Engineer: The target is a bacterial HD domain-containing protein.

Target sequence: MKLDMKRLNRLLSYLFSEIKDLQDDDRELPIKWSMMHMYSSSQLASLVALKKGLNPELLSIIAALHDIGAIKTKKRENHALNASEYVYEIINHYNHTLRGNLKEITIDEASIIHEAVVNHSDKGNISDNLYIEAMKDIDSLDRYLHGIETKKDHITHLNNMIKLFDINIVKAKE

Starting minibinder: DEDFEEFEEILKEFKKIEKLYVKLAKKIVKDSGSSETSKYAASLLENMIEQAVILINVFKEQEIKRLRRRQ

A model of the two together, with the target as the first chain:
Amino acid sequence: MKLDMKRLNRLLSYLFSEIKDLQDDDRELPIKWSMMHMYSSSQLASLVALKKGLNPELLSIIAALHDIGAIKTKKRENHALNASEYVYEIINHYNHTLRGNLKEITIDEASIIHEAVVNHSDKGNISDNLYIEAMKDIDSLDRYLHGIETKKDHITHLNNMIKLFDINIVKAKE
Amino acid sequence: DEDFEEFEEILKEFKKIEKLYVKLAKKIVKDSGSSETSKYAASLLENMIEQAVILINVFKEQEIKRLRRRQ
């Protein structure tokens, strides 16, 4: 039995083609960093989904899209909330450009993706939505591994990931 | 030369994180009490290679374009 990640792979290909030539001017983080984080967080998401009993493709798509607001607006301020229109735009483009045996992203799936993307940066609050909380955890560990200083509101989520994987990672600054 | 060093640093970071995530995937397979979870983790390892090729090709294309602009 083989896990199907074809929708994620199609989305990643599209996203990279759309953003690869964006300029670094006036950005808090360079585009190459954004592409690396998009890729690596989507990989981490698939593993987190297996550990948590979530859908690996769906959580990986959430990870691939989670920073689209910052990428499109060049600003980290409110980047999760600013992502709303871009998330639906990208999903609609995918659904209207299907090839081969690719399945569409359903309305229910799009809603789950949208809610997790727009709420993932609210790391100080706890949601009942497992995809939102998982994405907060994924974002915090992946940023730490890329050498980004762990902010105070990220520390709990980094510790969640250390516990989930039972890995020896240097804790965020106390 | 500075742009070339930036590209090599990005590739080093990519490989370092890829190694870690492959290690995590293998740990899930090892710790699995279920053949279904083990099969899913093995499928994820295969897909991680496909995703890596996509990103590496994008970075190579960017490097080629950068070199052309210097001409």

All structures and effects on binding here come from computation rather than experiment.

The first mutant combines Y21K and E50Q. Binder Tyr21 rests against target Ser40, Gln43, Leu44 and Leu145 and hydrogen-bonds to Asp142, while binder Glu50 bonds to Asn9. Is it predicted to be better, worse or equivalent?

Analyst: A worse binder, as modelled. Gln50 keeps its bond. Lys21 bonds to target Ser40 and Gln43 but loses Asp142 and Leu145. The missing ring may be responsible, though the mutations aren't separated.

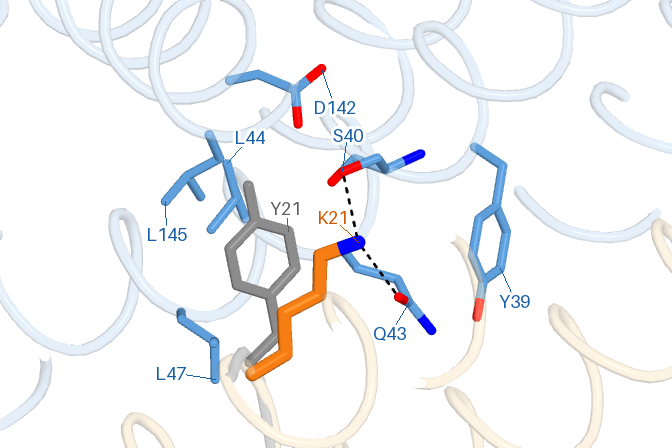
Y21K near target Ser40, Gln43, Leu44 and Asp142, with the old side chain gray, the new one orange and target residues blue. Dashes in these pictures mark polar contacts in a single prediction; the text counts only contacts that most of the models share.

Engineer: K65H replaces a binder lysine that forms a salt bridge with target Asp21. Is predicted binding tighter, looser or the same?

Analyst: About the same. His65 finds no lasting partner, so that bridge probably contributes little. The starting sequence remains the working design.

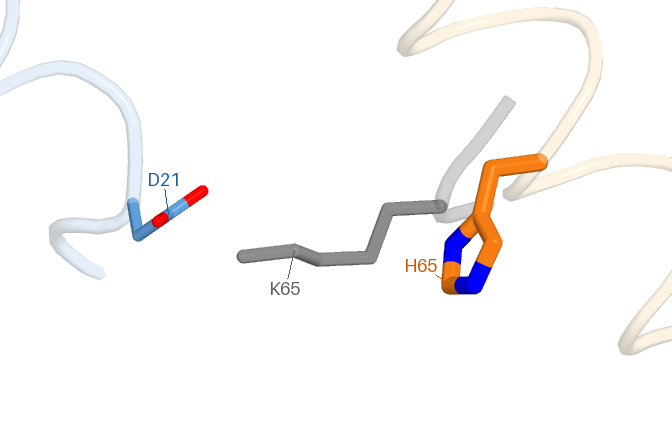
K65H beside target Asp21.

Engineer: Binder Leu55 sits against target Phe16 and Tyr39, and binder Glu61 grazes Lys20. Where does L55Q with E61L land relative to the working design?

Analyst: Far below it, with no reliable binding arrangement predicted. A polar glutamine would plausibly suit that aromatic patch poorly, but E61L could contribute too.

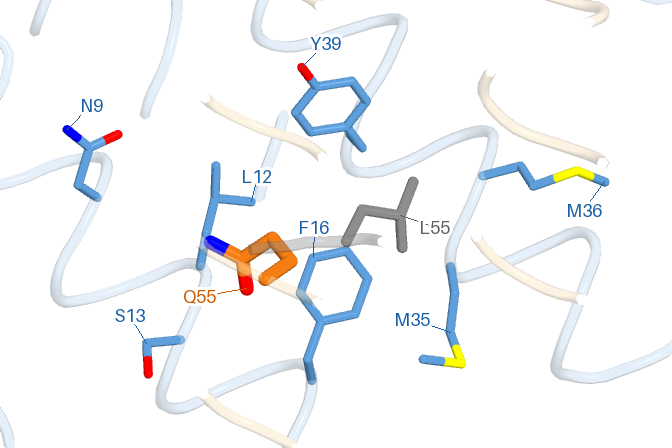
L55Q near target Phe16, Met35 and Tyr39.

Engineer: Binder Leu24 touches target Phe165, while binder Gln51 bonds to Asn9 and lies against Leu12 and Tyr39. Is predicted binding gained or reduced with L24N and Q51R?

Analyst: Greatly reduced, and the placement is too uncertain to read contacts. Asparagine may forfeit hydrophobic packing, or the long, charged arginine may not fit.

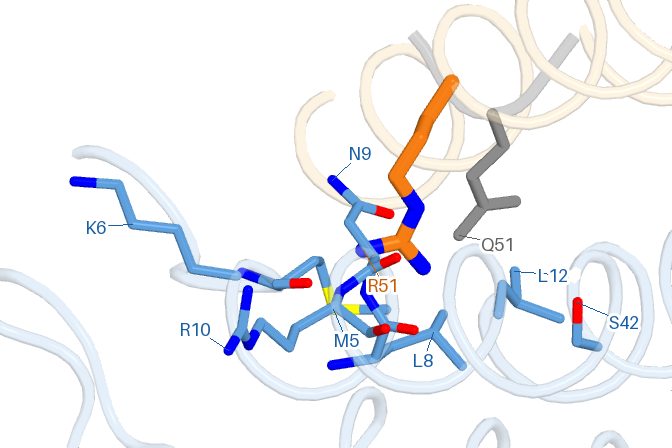
Q51R, laid onto the earlier design's pose, near target Asn9 and Leu12.

Engineer: Leu20, in the binder's first helix, contacts target Leu145. Is binding expected to improve with L20I?

Analyst: Yes, the prediction is far better, and this becomes the working design. Ile20 still meets Leu145, although binder Tyr21 no longer does. Binder Glu6 gains a salt bridge to target Lys32, Glu13 reaches target Met36, and Lys16 bonds to the backbone of target Leu145. Branching closer to the backbone may seat the helix differently.

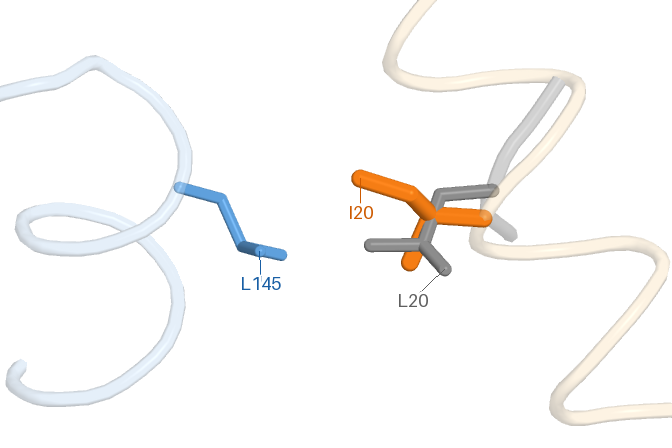
L20I beside target Leu145.

Engineer: In this design, binder Ser43 only brushes target Lys2 and Leu3, and binder Ile54 has no consistent partner. True or false: S43E with I54L weakens predicted binding.

Analyst: False; it barely shifts. Glu43 leans on target Leu3 and Leu54 stays unengaged, suggesting some freedom at both positions. Neither is kept.

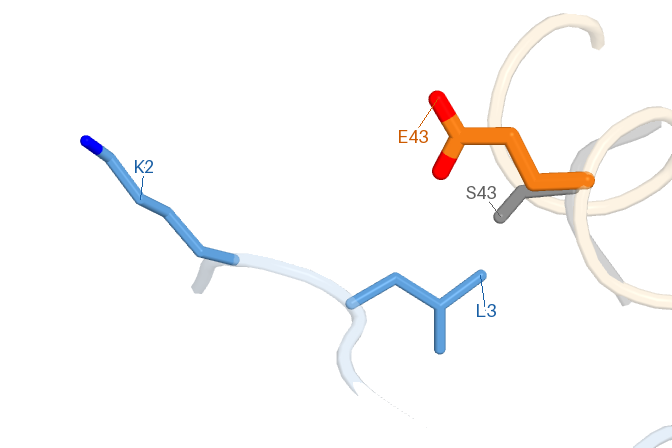
S43E near target Lys2 and Leu3.

Engineer: Ala52, in the binder's second helix, lies against target Tyr39. Evaluate A52S: better, worse or equivalent in the prediction?

Analyst: A much worse binder, as computed. Ser52 still touches Tyr39, but binder Glu6 loses its bridge to target Lys32. The contacts don't fully explain so large a drop; perhaps the hydroxyl is buried without a partner.

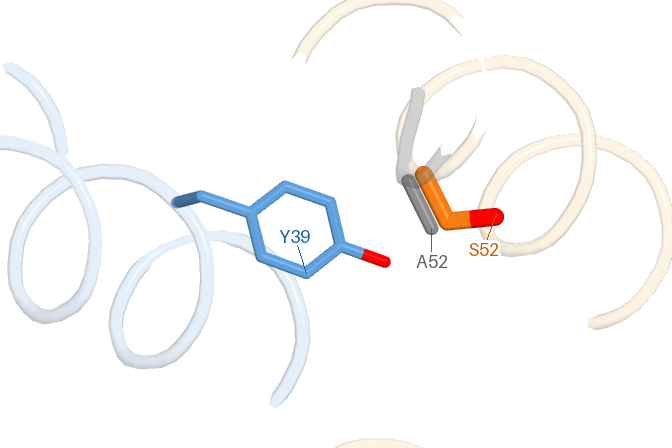
A52S beside target Tyr39.

Engineer: Binder Tyr21 now covers target Ser40, Gln43, Leu44 and Leu47, bonding to Asp142 and the Ser40 backbone. What is the predicted verdict on Y21E: tighter, looser or the same?

Analyst: Much looser. Glu21 keeps only Ser40 and Leu44 and puts negative charge near target Asp142. Repulsion probably adds to the cost of losing the ring, which the lysine mutant also lacks.

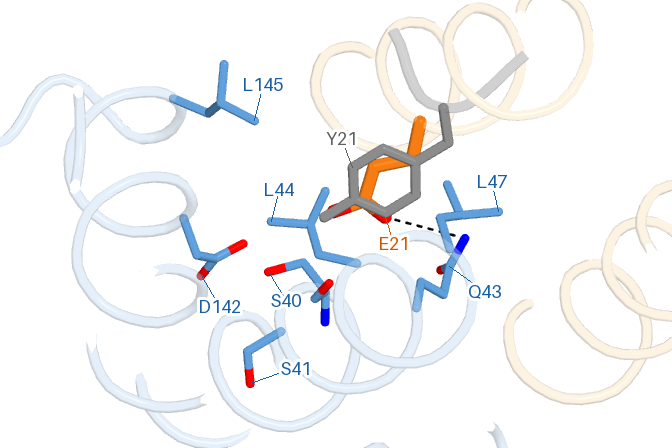
Y21E near target Ser40, Leu44 and Asp142.

Engineer: Binder Glu13 lies against target Met36 and His146. Does E13Q come out above, below or level with the working design?

Analyst: Far below it in the prediction. Gln13 keeps His146 and bonds to the target's Leu145 backbone, but leaves Met36. Binder Lys16 loses its bond to that backbone, and Glu6 its salt bridge. The negative charge may help hold this stretch in place.

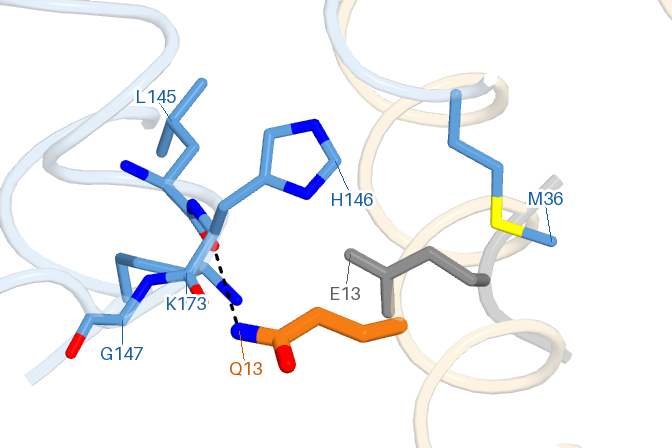
E13Q near target Met36, Leu145 and His146.

Engineer: Binder Met48 touches target Gln43 and makes a backbone hydrogen bond with Tyr39. Does M48L gain or lose computed binding?

Analyst: It loses. Leu48 has the same partners, so the contacts offer no explanation. Side-chain shape may matter here.

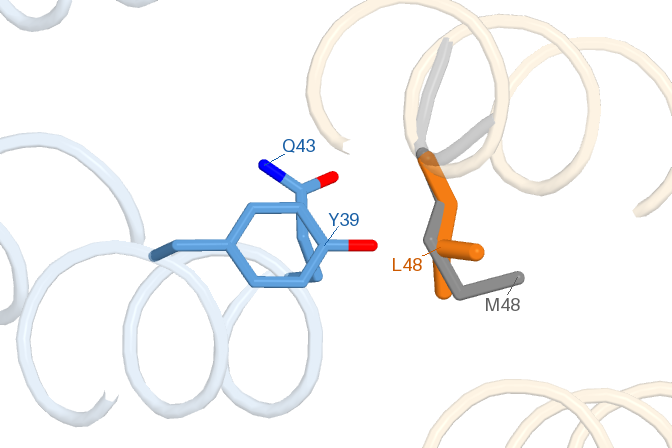
M48L near target Tyr39 and Gln43.

Engineer: Binder Asp31 forms a salt bridge with target Lys51. Does D31Y make a better predicted binder?

Analyst: No, a far worse one. Tyr31 makes no stable contact, and binder Glu6 again loses target Lys32. The charge pair with Lys51 probably anchors this end of the helix.

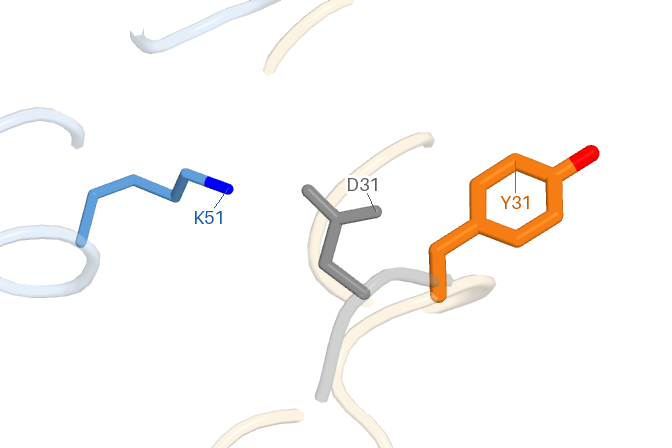
D31Y beside target Lys51.

Engineer: Binder Ile17 rests on target His146. True or false: I17V is modelled as a weaker binder.

Analyst: True, much weaker. Val17 touches both His146 and Leu145, but binder Glu13 loses target Met36 and His146, and the Glu6 bridge disappears. The shorter side chain may let the helix settle in a way that costs its neighbours their contacts.

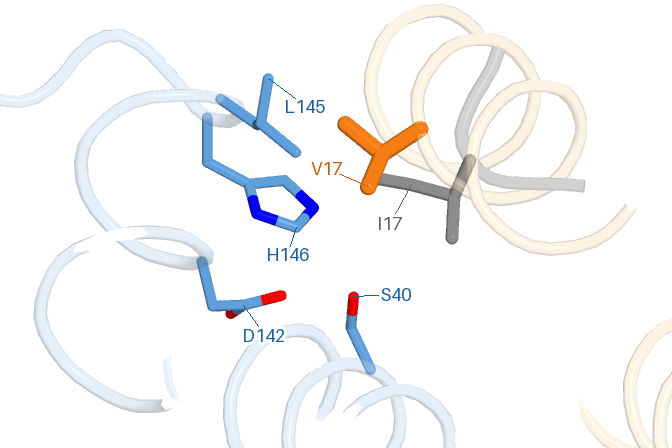
I17V near target Leu145 and His146.

Engineer: Binder Glu46 pairs with target Lys2 in the starting model but has no regular partner in the working design. Is E46N predicted better, worse or equivalent?

Analyst: Equivalent. Asn46 is also unengaged, so the charge seems dispensable. The working design still carries only L20I.

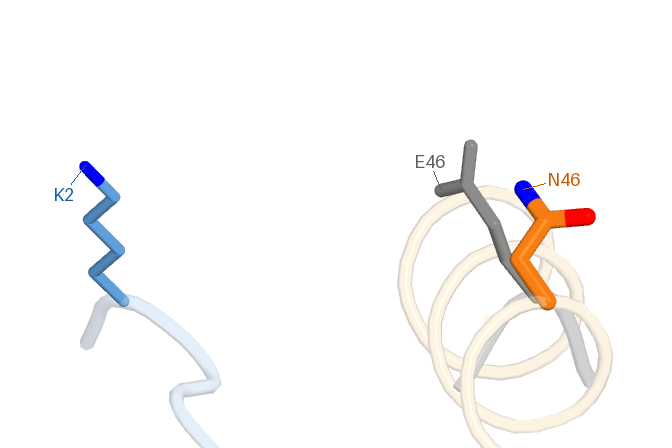
E46N near target Lys2.

Engineer: Binder Tyr40 contacts target Leu3 and Leu50, and binder Met48 has its contacts with Gln43 and Tyr39. With Y40Q and M48I together, is modelled binding tighter, looser or the same?

Analyst: Tighter, and both join the working design. Gln40 keeps both leucines, while Ile48 retains methionine's partners and adds target Leu47. Binder Ile17 and Glu18 now reach target Tyr39, though Tyr21 loses its bond to Asp142. Isoleucine may fit where leucine doesn't, but neither mutation can be credited alone.

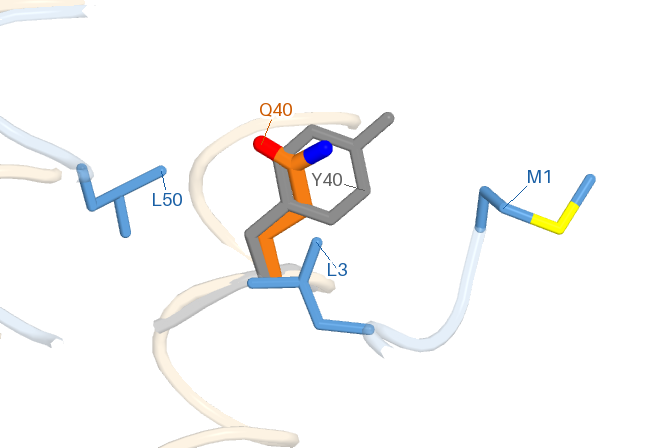
Y40Q near target Met1, Leu3 and Leu50.

Engineer: Binder Ala41 only just reaches target Leu50, and binder Ile48 meets Tyr39, Gln43 and Leu47. Where is A41E with I48M predicted to land against the new working design?

Analyst: Far below it. Glu41 finds no steady partner, Met48 loses Leu47, and the Glu6 bridge goes. Undoing the isoleucine's packing could hurt, as could a charge near target Leu50; their shares are unknown.

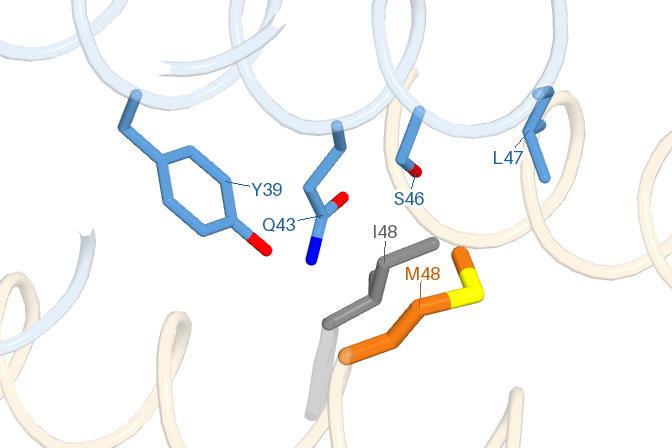
I48M near target Tyr39, Gln43 and Leu47.

Engineer: Binder Gln51 bonds to target Asn9 and touches Tyr39. Is predicted binding gained or reduced with Q51N?

Analyst: Neither; it's essentially unchanged, so Gln51 stays. Asn51 keeps both partners and also touches target Leu12 and Gln43. Either amide length appears to serve.

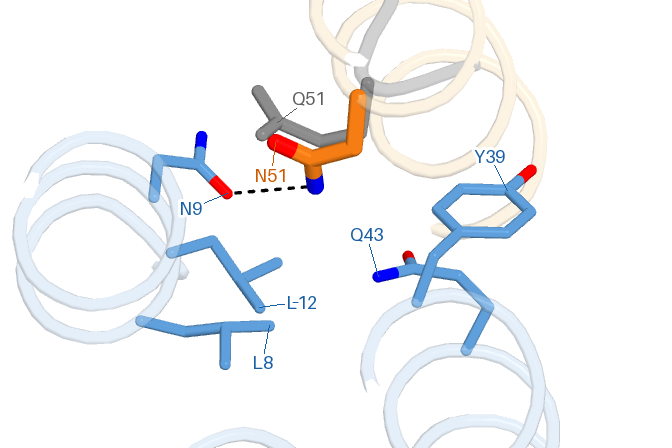
Q51N near target Asn9, Leu12, Tyr39 and Gln43.

Engineer: Binder Glu13 now touches target Met36 and hydrogen-bonds to His146. Binder Ile28 nestles among target Leu47, Leu50, Lys51 and Phe165. Do E13H and I28W improve predicted binding?

Analyst: No, it is far worse. His13 preserves the contacts but, like glutamine, lacks the negative charge. Trp28 loses Phe165 and may be too bulky. Binder Glu6 and Lys16 also lose their bonds to the target. Either mutation could be responsible.

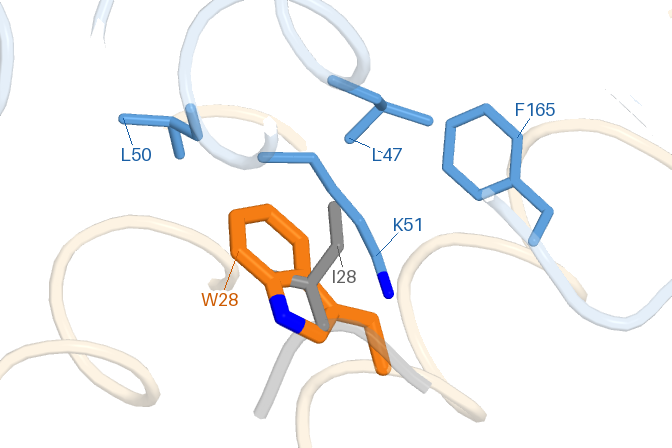
I28W near target Leu47, Leu50, Lys51 and Phe165.

Engineer: Which design is best overall?

Analyst: The one carrying L20I, Y40Q and M48I. It is predicted to bind far better than the start, with a confidently modelled interface.

Final sequence: DEDFEEFEEILKEFKKIEKIYVKLAKKIVKDSGSSETSKQAASLLENIIEQAVILINVFKEQEIKRLRRRQ

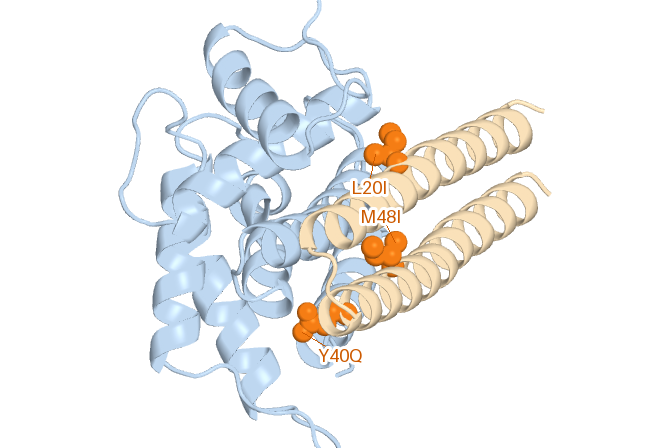
The whole final complex, with the target pale blue, the binder pale orange and side chains that differ from the start as orange spheres.

Engineer: What does this target want from a binder?

Analyst: The predictions favor closely fitted hydrophobic side chains on two helices. On the first, that means Ile17 against target Tyr39 and His146, Ile20 against Leu145, and the Tyr21 ring over Ser40, Gln43, Leu44 and Leu47. On the second, they favor a small, nonpolar Ala52 against target Tyr39, and either amide at 51 for Asn9. Binder Leu24, Ile28, Ile48 and Leu55 also supply hydrophobic packing, though their evidence comes from paired mutations, as does that for Gln40.

They also favor acidic binder residues at 13, near target His146, and at 31, opposite Lys51. Binder Glu6 loses its bridge to target Lys32 in many poor mutants, but that may only reflect how the helix sits. Binder positions 43, 46, 54 and 65 tolerate the substitutions tried.

The predictions argue against a negative charge facing target Asp142, a hydroxyl at binder position 52, valine at 17 and leucine at 48. Above all, they discourage treating similar side chains as interchangeable, since moving or removing one methyl group can change modelled binding greatly.